Designing a minibinder against a FAS1 domain

The binder covers a largely helical surface of a FAS1 domain-containing protein, where leucines, valines and a phenylalanine lie among threonines and charged side chains.

Target sequence: MKVFLTKFISIAVLSLTYMSTSALASHHNSQRLDIFETVVADPSLTTLVTAIRAARLEGTLKGKGPFTLFAPSNAAFVELSEGTLGDLLNVENKQKLAAILTYHVVAGKMTAADVVKLNKAKTVQGDDIVIDSSDGVKINNATVIKTNIMTSNGVIHIIDRVILPEI

Starting 71-residue binder: MSQKEREEAEYDYRMKKHRPMQNEALERGIKRFFKEVMSEDDEEEREELMAILNFVFEVAELKYEKKKAQQ

Predicted starting complex, target first:
């Protein structure tokens, strides 16, 4: 009798401990990284971090959101034309990098399932991106290579090219 | 060391490190842009311009590394 009662009490204590641990984990949801922190933590996105800091967009990406970020990989930045890099090397164009980066941001939370339902989306920069889901998912001339990186304030999709606003 | 002197030292380091990139047009653009950066009296504005320059350096380095890997 005492051994069985001790086993039942131990099971109940473990169950209460698990419930308390789960509640504590729920109260620590603020530990989930935002978009910018998530980008910083990804070694394939280090050049994007440098770009965001140079454009002073950290605060924007840490905002309430939700946002959808189409994040170019380091390999994507390799494919930037020398002409585009040259344009950034003009003090009259100091806002161009911010325009390029905000063209990668859409207001709202768009999972891959949401993205494939659309033919276009308006970016934070103001111009539309074109979405083609007929053979994989393309955003303008970029292919989405990783989807649904969930963050505290939005979603990240990794793309294989830097997309440029038409204007 | 002043902030301007640190910026100049970082530029000199990056230019020496990245010379193998062998891109004369981009190098001329970088040199011209850096002269504009160093002529800016507003420290915060100069920091913004330097951050753009450092981003261009980083992309140029990645392009060079890709080119080497294909040889």
């Amino acid at each position: 009798m005492k051994v069985f009662l001790t086993k039942f009490i131990s099971i109940a204590v473990l169950s209460l401990t698990y419930m308390s641990t789960s509640a504590l984990a729920s109260h620590h949801n603020s530990q989930r990284l935002d978009i910018f922190e998530t980008v910083v933590a990804d070694p394939s996105l280090t050049t994007l971090v440098t770009a965001i800091r140079a454009a002073r967009l950290e605060g924007t990406l840490k905002g309430k959101g939700p946002f959808t970020l189409f994040a170019p990989s380091n390999a994507a930045f390799v494919e930037l034309s020398e002409g585009t890099l040259g344009d950034l090397l003009n003090v009259e164009n100091k806002q161009k990098l911010a325009a390029i980066l905000t063209y990668h941001v859409v207001a709202g939370k768009m999972t891959a399932a949401d993205v494939v339902k659309l033919n276009k989306a308006k970016t934070v920069q103001g111009d539309d991106i074109v979405i083609d889901s007929s053979d994989g998912v393309k955003i303008n001339n970029a292919t989405v290579i990783k989807t649904n990186i969930m963050t505290s304030n939005g979603v990240i999709h990794i793309i294989d090219r830097v997309i440029l606003p038409e204007i | 060391m002043s902030q301007k002197e640190r910026e100049e030292a970082e530029y000199d380091y990056r230019m020496k490190k990245h010379r193998p990139m062998q891109n004369e047009a981009l190098e001329r653009g970088i040199k011209r842009f850096f002269k504009e950066v160093m002529s800016e009296d507003d420290e915060e504005e100069r920091e913004e311009l330097m951050a753009i320059l450092n981003f261009v350096f980083e992309v140029a380095e990645l392009k060079y590394e890709k080119k080497k890997a294909q040889q």

All structures and outcomes here are computed, not measured. Each round is compared with the reference, the best design so far, which is initially the starting binder. Replaced residues always belong to the binder, and the residues they contact belong to the target.

1. The binder's third helix takes arginine in place of Glu48, threonine in place of Val56 and arginine in place of Val59. Glu48 grazes Arg56 and Lys94, Val56 touches Leu89, and Val59 meets Phe77 and Leu85. Is this a predicted improvement? No, it is a step backward. Both arginines find hydrogen bonds and Thr56 keeps Leu89, but the binder's Ile52 loses Leu88 and Lys94, and its Phe55 loses Leu97. The polar gains probably cannot repay the disturbed packing.

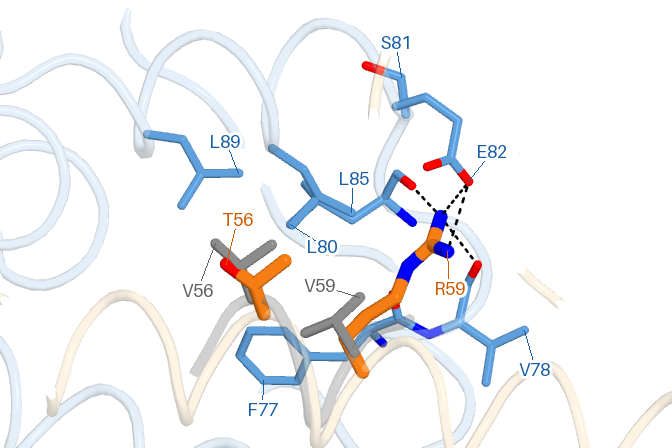
Arg59 and Thr56 near target Phe77, Glu82, Leu85 and Leu89, with old side chains gray, new ones orange and target residues blue. These views use one predicted model apiece and draw its polar contacts as dashes; the text goes by what most predictions agree on, which may be fewer bonds.

2. Glu45 forms a salt bridge with Lys94, while Phe55 nestles among Thr47, Thr50, Ala51, Phe77, Leu88 and Leu97. With proline in place of Glu45 and aspartate in place of Phe55, would predicted binding strengthen? No, it would weaken sharply, and the binder can no longer be placed reliably. Burying a charge in a greasy pocket is costly, and proline may also strain the helix.

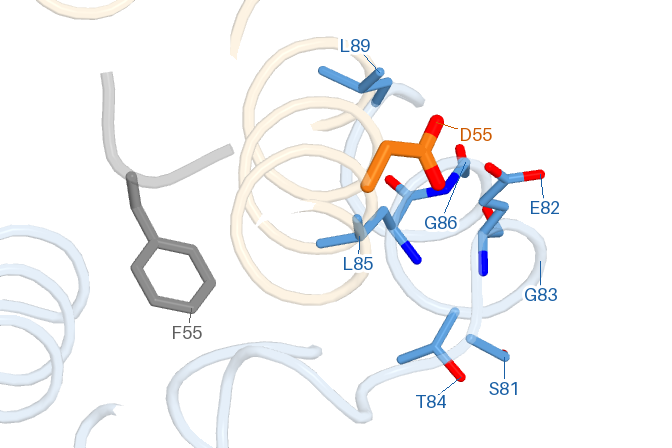
The Asp55 variant laid onto the earlier pose, with target Glu82, Leu85 and Leu89.

3. Glu44 pairs with Arg56, Val56 touches Leu89, and Val59 meets Phe77 and Leu85. Do aspartate in place of Glu44, isoleucine in place of Val56 and serine in place of Val59 enhance predicted affinity? No, they diminish it. Ile56 adds Leu85 and Leu88, but Ser59 gives up Phe77 and Asp44 trades the salt bridge for a backbone hydrogen bond. The shorter side chains probably lose more than isoleucine gains.

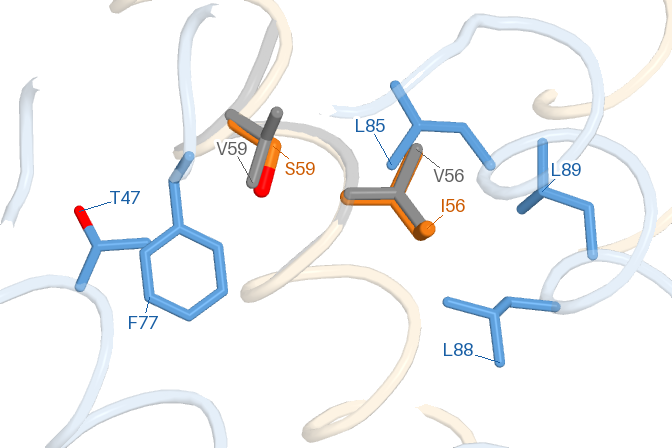
Ile56 and Ser59 with target Phe77, Leu85, Leu88 and Leu89.

4. Glu45 pairs with Lys94, Glu48 skims Arg56 and Lys94, and Glu58 hydrogen-bonds to Thr47 and Thr50. True or false: phenylalanine in place of Glu45, lysine in place of Glu48 and aspartate in place of Glu58 would favor modelled binding. False; it is essentially unaffected. Phe45 rests on Val91 and Lys94, Lys48 touches Arg56, and Asp58 keeps only Thr50. New packing may offset the lost polar bonds.

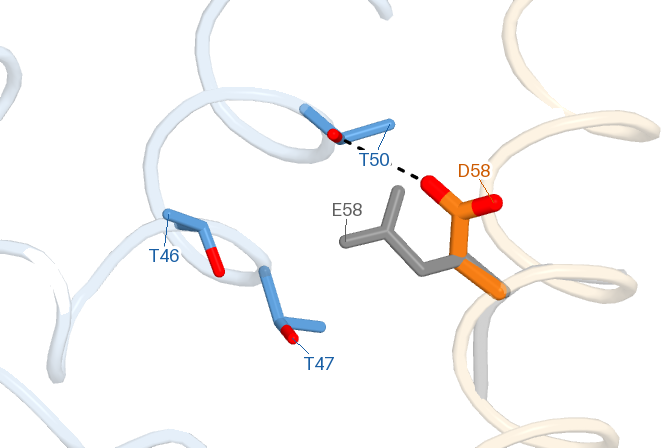
Asp58 beside target Thr46, Thr47 and Thr50.

5. Glu48 lies loosely by Arg56 and Lys94, and the binder's Ala51 touches Ala54. What happens to predicted binding with proline in place of Glu48 and lysine in place of Ala51? It likely stays put. Pro48 makes little contact and Lys51 keeps Ala54. The binder's Glu47 gains a salt bridge as its Glu45 loses one, so this edge seems adaptable.

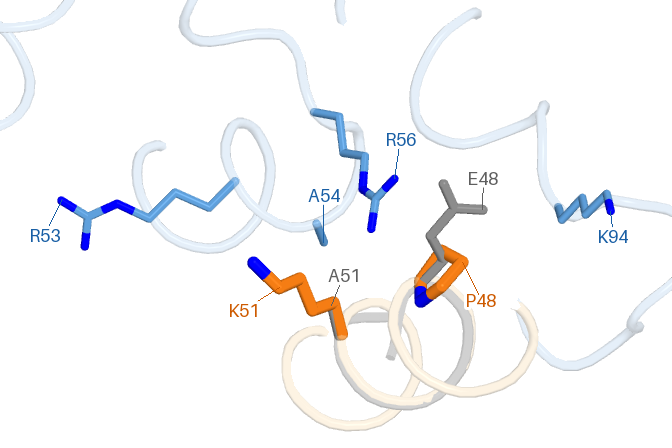
Pro48 and Lys51 near target Ala54, Arg56 and Lys94.

6. Phe55 fills the pocket that includes Phe77 and Leu88, and Val59 sits against Phe77 and Leu85. Is the variant with leucine in place of Phe55 and phenylalanine in place of Val59 a predicted improvement? No, it is a large step backward. Leu55 loses Thr47, Phe77 and Leu88, although Phe59 adds Thr47 and Leu80. Both remain hydrophobic, which suggests that the placement of bulk matters.

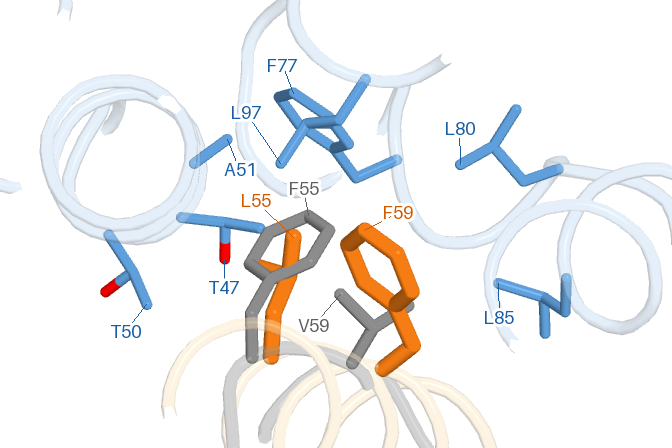
Leu55 and Phe59 with target Thr47, Phe77, Leu85 and Leu97, the old binder laid onto the new pose.

7. Leu62, Lys63 and Lys66 surround Val78; Lys63 also hydrogen-bonds to the backbone of Val78 and Leu80, and Lys66 pairs with Glu79. With tyrosine in place of Leu62, valine in place of Lys63 and phenylalanine in place of Lys66, would predicted binding strengthen? No, it would weaken. Tyr62 moves to Asn74, while Val63 and Phe66 merely touch Val78. Losing the lysines' polar bonds is a plausible cause.

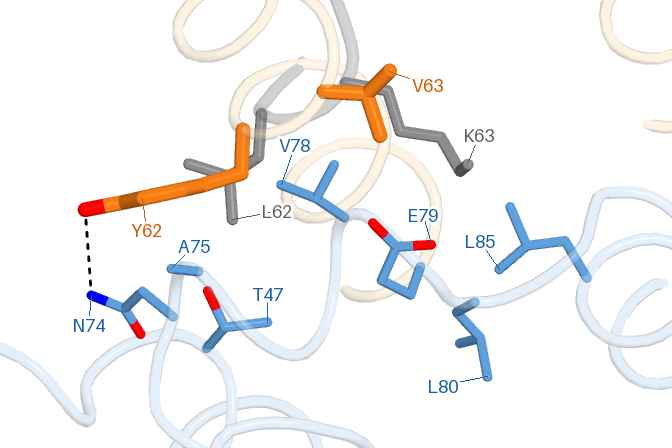
Tyr62 and Val63 near target Asn74, Val78 and Leu80.

8. Leu26, in the second helix, covers Leu85, and Glu58 bonds to Thr47 and Thr50. Do serine in place of Leu26 and tyrosine in place of Glu58 enhance predicted affinity? No, they diminish it. Ser26 only brushes Glu82, and Tyr58 bonds to Thr46 instead. Either the uncovered leucine or the displaced hydrogen bonds could be responsible.

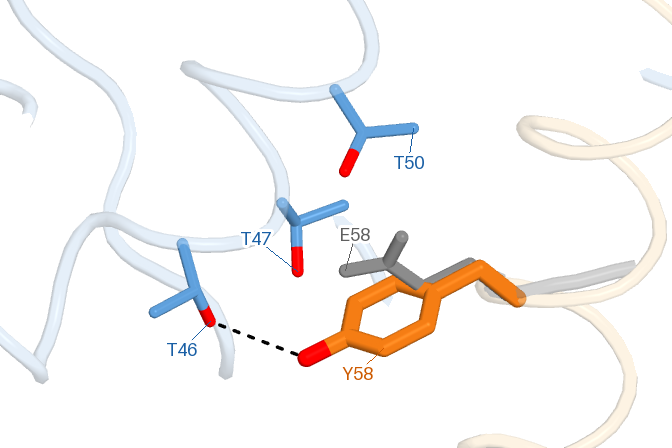
Tyr58 beside target Thr46, Thr47 and Thr50.

9. Ile52 contacts Leu88 and Lys94, Val56 contacts Leu89, and Glu58 holds Thr47 and Thr50. True or false: valine in place of Ile52, tryptophan in place of Val56 and glutamine in place of Glu58 would favor modelled binding. False; they disfavor it. Trp56 spreads across the leucines to Ile100, but Val52 shifts to Leu97 and Gln58 loses the hydrogen bonds. The binder's Phe33 and Leu49 also leave Val91, perhaps pushed away by the large ring.

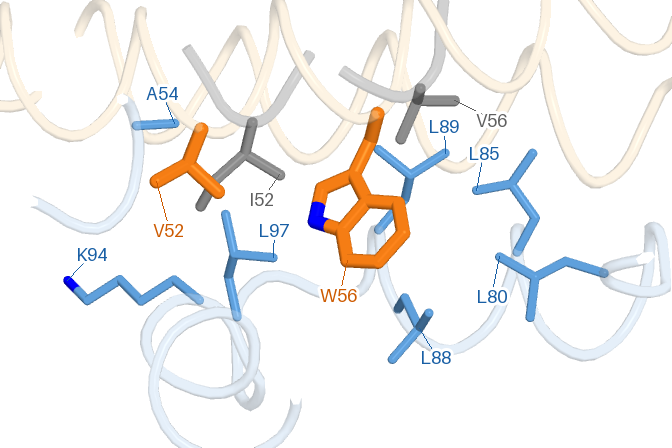
Trp56 and Val52 among target Leu85, Leu88, Leu89 and Leu97.

10. Ser2 has no lasting contact, Gly29 grazes Leu89, and the binder's Ala51 touches Ala54. What happens to predicted binding with threonine in place of Ser2, serine in place of Gly29 and glycine in place of Ala51? It likely stays put. Thr2 remains free, Ser29 settles on Leu89, and Gly51 nearly loses Ala54. These small changes may cancel.

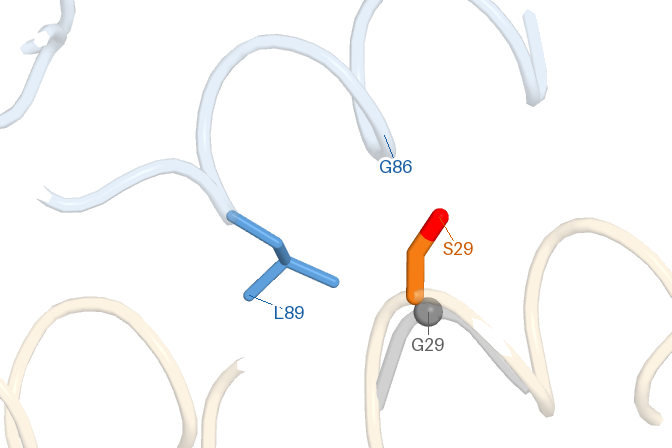
Ser29 beside target Gly86 and Leu89.

11. Leu49 lies against Val91 and Lys94, and Val56 against Leu89. Is the variant with isoleucine in place of Leu49 and alanine in place of Val56 a predicted improvement? No, it is a step backward. Ile49 retains only Val91, and Ala56 still reaches Leu89 but with less surface. Thinner hydrophobic packing is the likely cost.

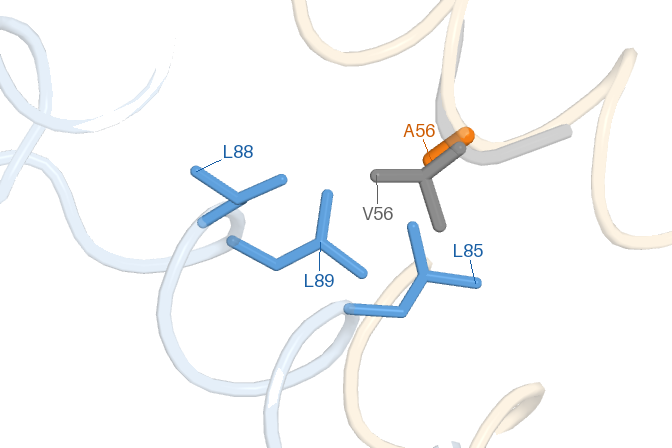
Ala56 near target Leu85, Leu88 and Leu89.

12. Gln22, in a loop, makes no lasting contact, while Glu36 touches Val91. With lysine in place of Gln22 and aspartate in place of Glu36, would predicted binding strengthen? No, it would stay about the same. Lys22 remains free and Asp36 keeps Val91, so the shorter acid apparently suffices.

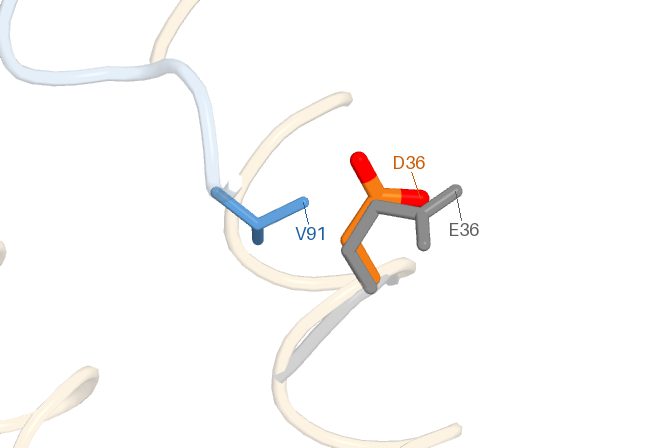
Asp36 beside target Val91.

13. Phe33 covers the loop of Leu89, Asn90 and Val91, and the binder's Ala51 touches Ala54. Do tyrosine in place of Phe33 and glutamate in place of Ala51 enhance predicted affinity? No, it is comparable. Both keep the same partners, and there is probably room for a hydroxyl and a charge at these edges.

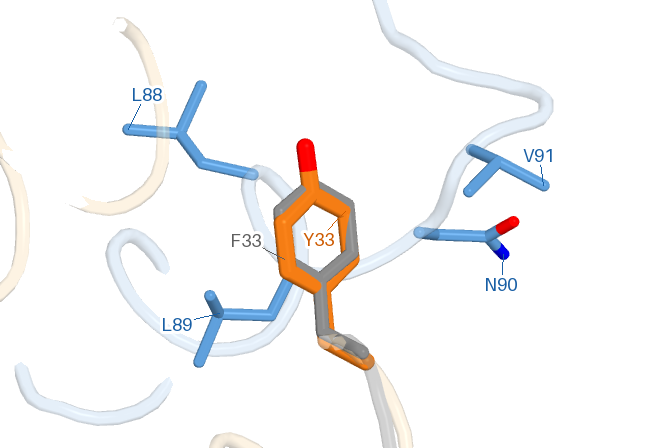
Tyr33 with target Leu89, Asn90 and Val91.

14. Met21 has no lasting contact, Gly29 skims Leu89, and Glu36 touches Val91. True or false: glutamine in place of Met21, histidine in place of Gly29 and aspartate in place of Glu36 would favor modelled binding. True, and all three carry forward into the new reference. His29 lies against Gly86 and Leu89, Asp36 keeps Val91, and Gln21 stays free. Histidine plausibly fills a gap and steadies the second helix, though its effect is not isolated.

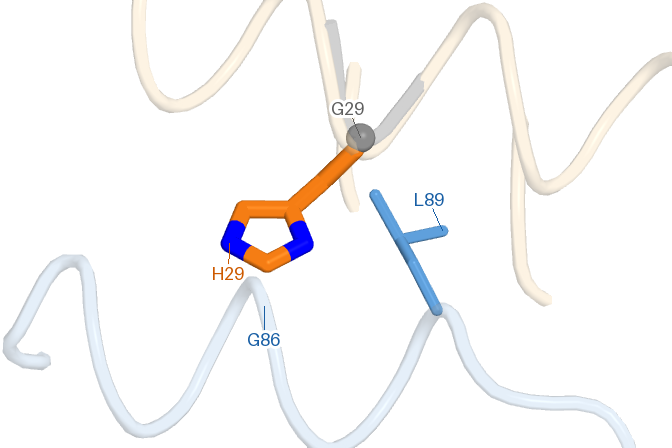
His29 against target Gly86 and Leu89.

15. In this reference Glu48 pairs with Arg56, Leu49 touches Val91, and Glu58 bonds to Thr47 and Thr50. What happens to predicted binding with aspartate in place of Glu48, valine in place of Leu49 and aspartate in place of Glu58? It likely goes down. Asp48 keeps its salt bridge, but Val49 scarcely reaches Val91 and Asp58 holds only Thr50. The binder's Asp36 also loses Val91, and its Glu44 loses its salt bridge. Since Asp58 appeared in the neutral round 4, poorer coverage of Val91 is a reasonable suspect.

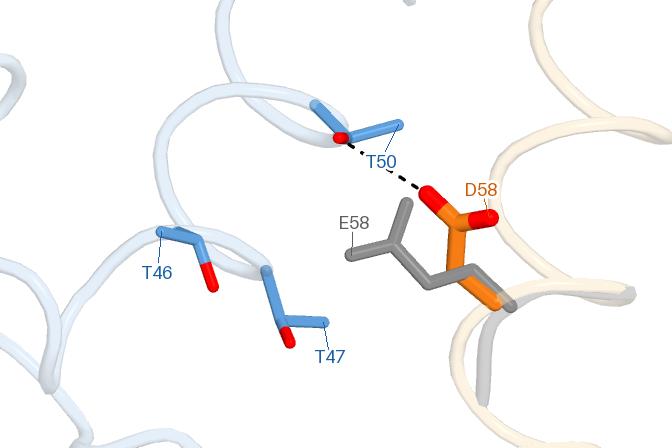
Asp58 with target Thr46, Thr47 and Thr50.

16. Asn23 hydrogen-bonds to Glu82, and His29 covers Gly86 and Leu89. Is the variant with aspartate in place of Asn23 and lysine in place of His29 a predicted improvement? No, it is on par. Asp23 touches Glu82 without the hydrogen bond, while Lys29 keeps Gly86 and exchanges Leu89 for a salt bridge with Asp87. Gain and loss seem to balance.

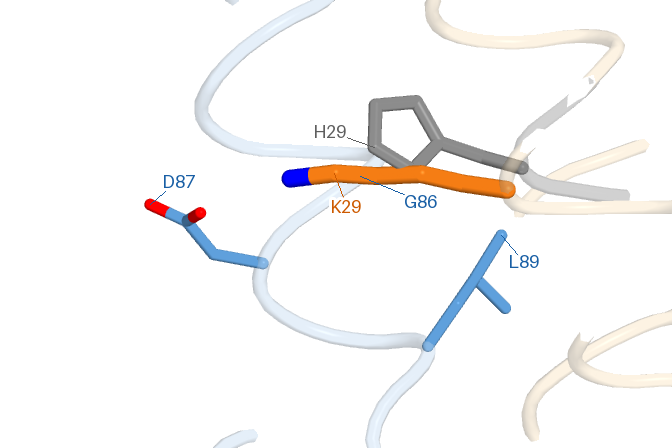
Lys29 near target Gly86, Asp87 and Leu89.

17. Neither His18, in the first helix, nor Asp42, in a loop, makes lasting contact with the target. With phenylalanine in place of His18 and serine in place of Asp42, would predicted binding strengthen? Yes, it would, and both join the reference. Neither new residue engages the target, and the binder's Glu45 even loses some packing against Lys94. The contacts do not explain the gain; an effect on the binder's own fold is possible.

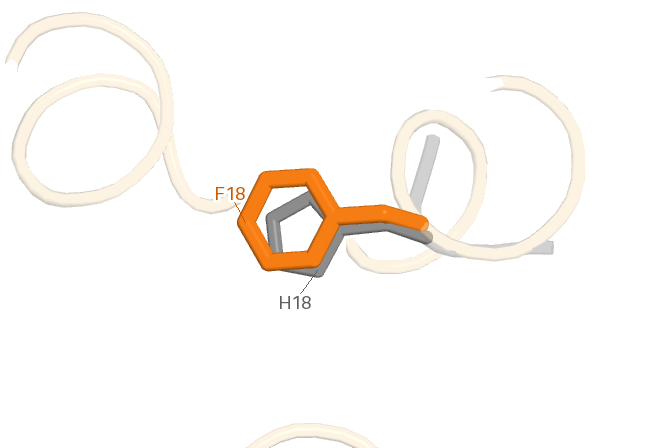
Phe18, with no target residue near enough to draw.

18. Lys17 has no lasting contact, and the binder's Ala51 touches Ala54. Do glutamate in place of Lys17 and glycine in place of Ala51 enhance predicted affinity? No, it is comparable. Glu17 stays free and Gly51 only brushes Ala54, again suggesting that this contact contributes little.

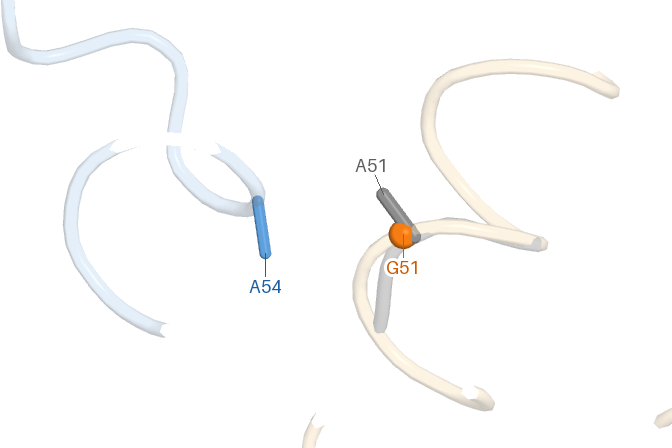
Gly51 beside target Ala54.

19. Gln3 and Lys17 sit outside the interface, while the binder's Ala51 meets Ala54. True or false: glutamate in place of Gln3, glutamate in place of Lys17 and glycine in place of Ala51 would favor modelled binding. False; it is essentially unaffected. Gly51 again loosens its contact, and the glutamates probably matter little because neither engages the target.

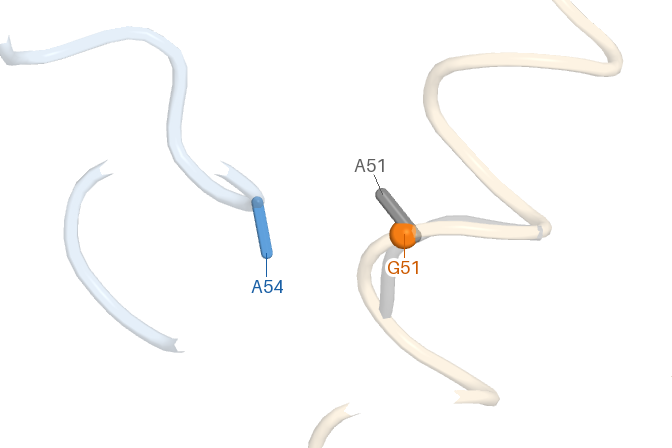
Gly51 facing target Ala54.

The best design overall comes from round 17. It carries Phe18, Gln21, His29, Asp36 and Ser42, has a confidently modelled interface, and is predicted to bind better than the starting binder.

Final sequence: MSQKEREEAEYDYRMKKFRPQQNEALERHIKRFFKDVMSEDSEEEREELMAILNFVFEVAELKYEKKKAQQ

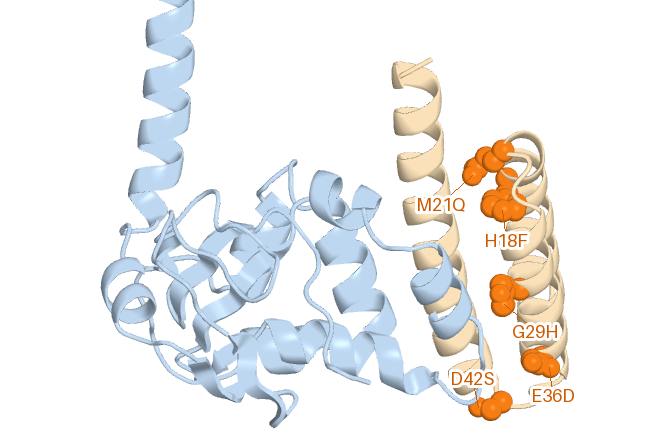
The final complex, with the target pale blue, the binder pale orange and side chains that differ from the start as orange spheres.

Because replacements came in groups, the lessons for single positions are inferences. The predictions favor a hydrophobic center on the binder's third helix: Phe55 in the pocket by the target's Phe77, Leu88 and Leu97, flanked by Ile52 and compact valines at 56 and 59. They also favor covering the target's Leu85, Leu89 and Val91 with the binder's Leu26, an aromatic ring at 33 and Leu49. Histidine or lysine at binder position 29 appears to suit the surface by the target's Gly86.

Around this center, the predictions favor Glu58 reaching the target's Thr47 and Thr50, and lysines at 63 and 66 meeting the backbone near the target's Val78 and the charge of its Glu79. Binder positions 48 and 51 appear permissive. The changes to avoid are a charge or smaller side chain at 55, polar or bulky residues at 56 and 59, trimmed packing at 49 and 56, and hydrophobic replacements for those lysines.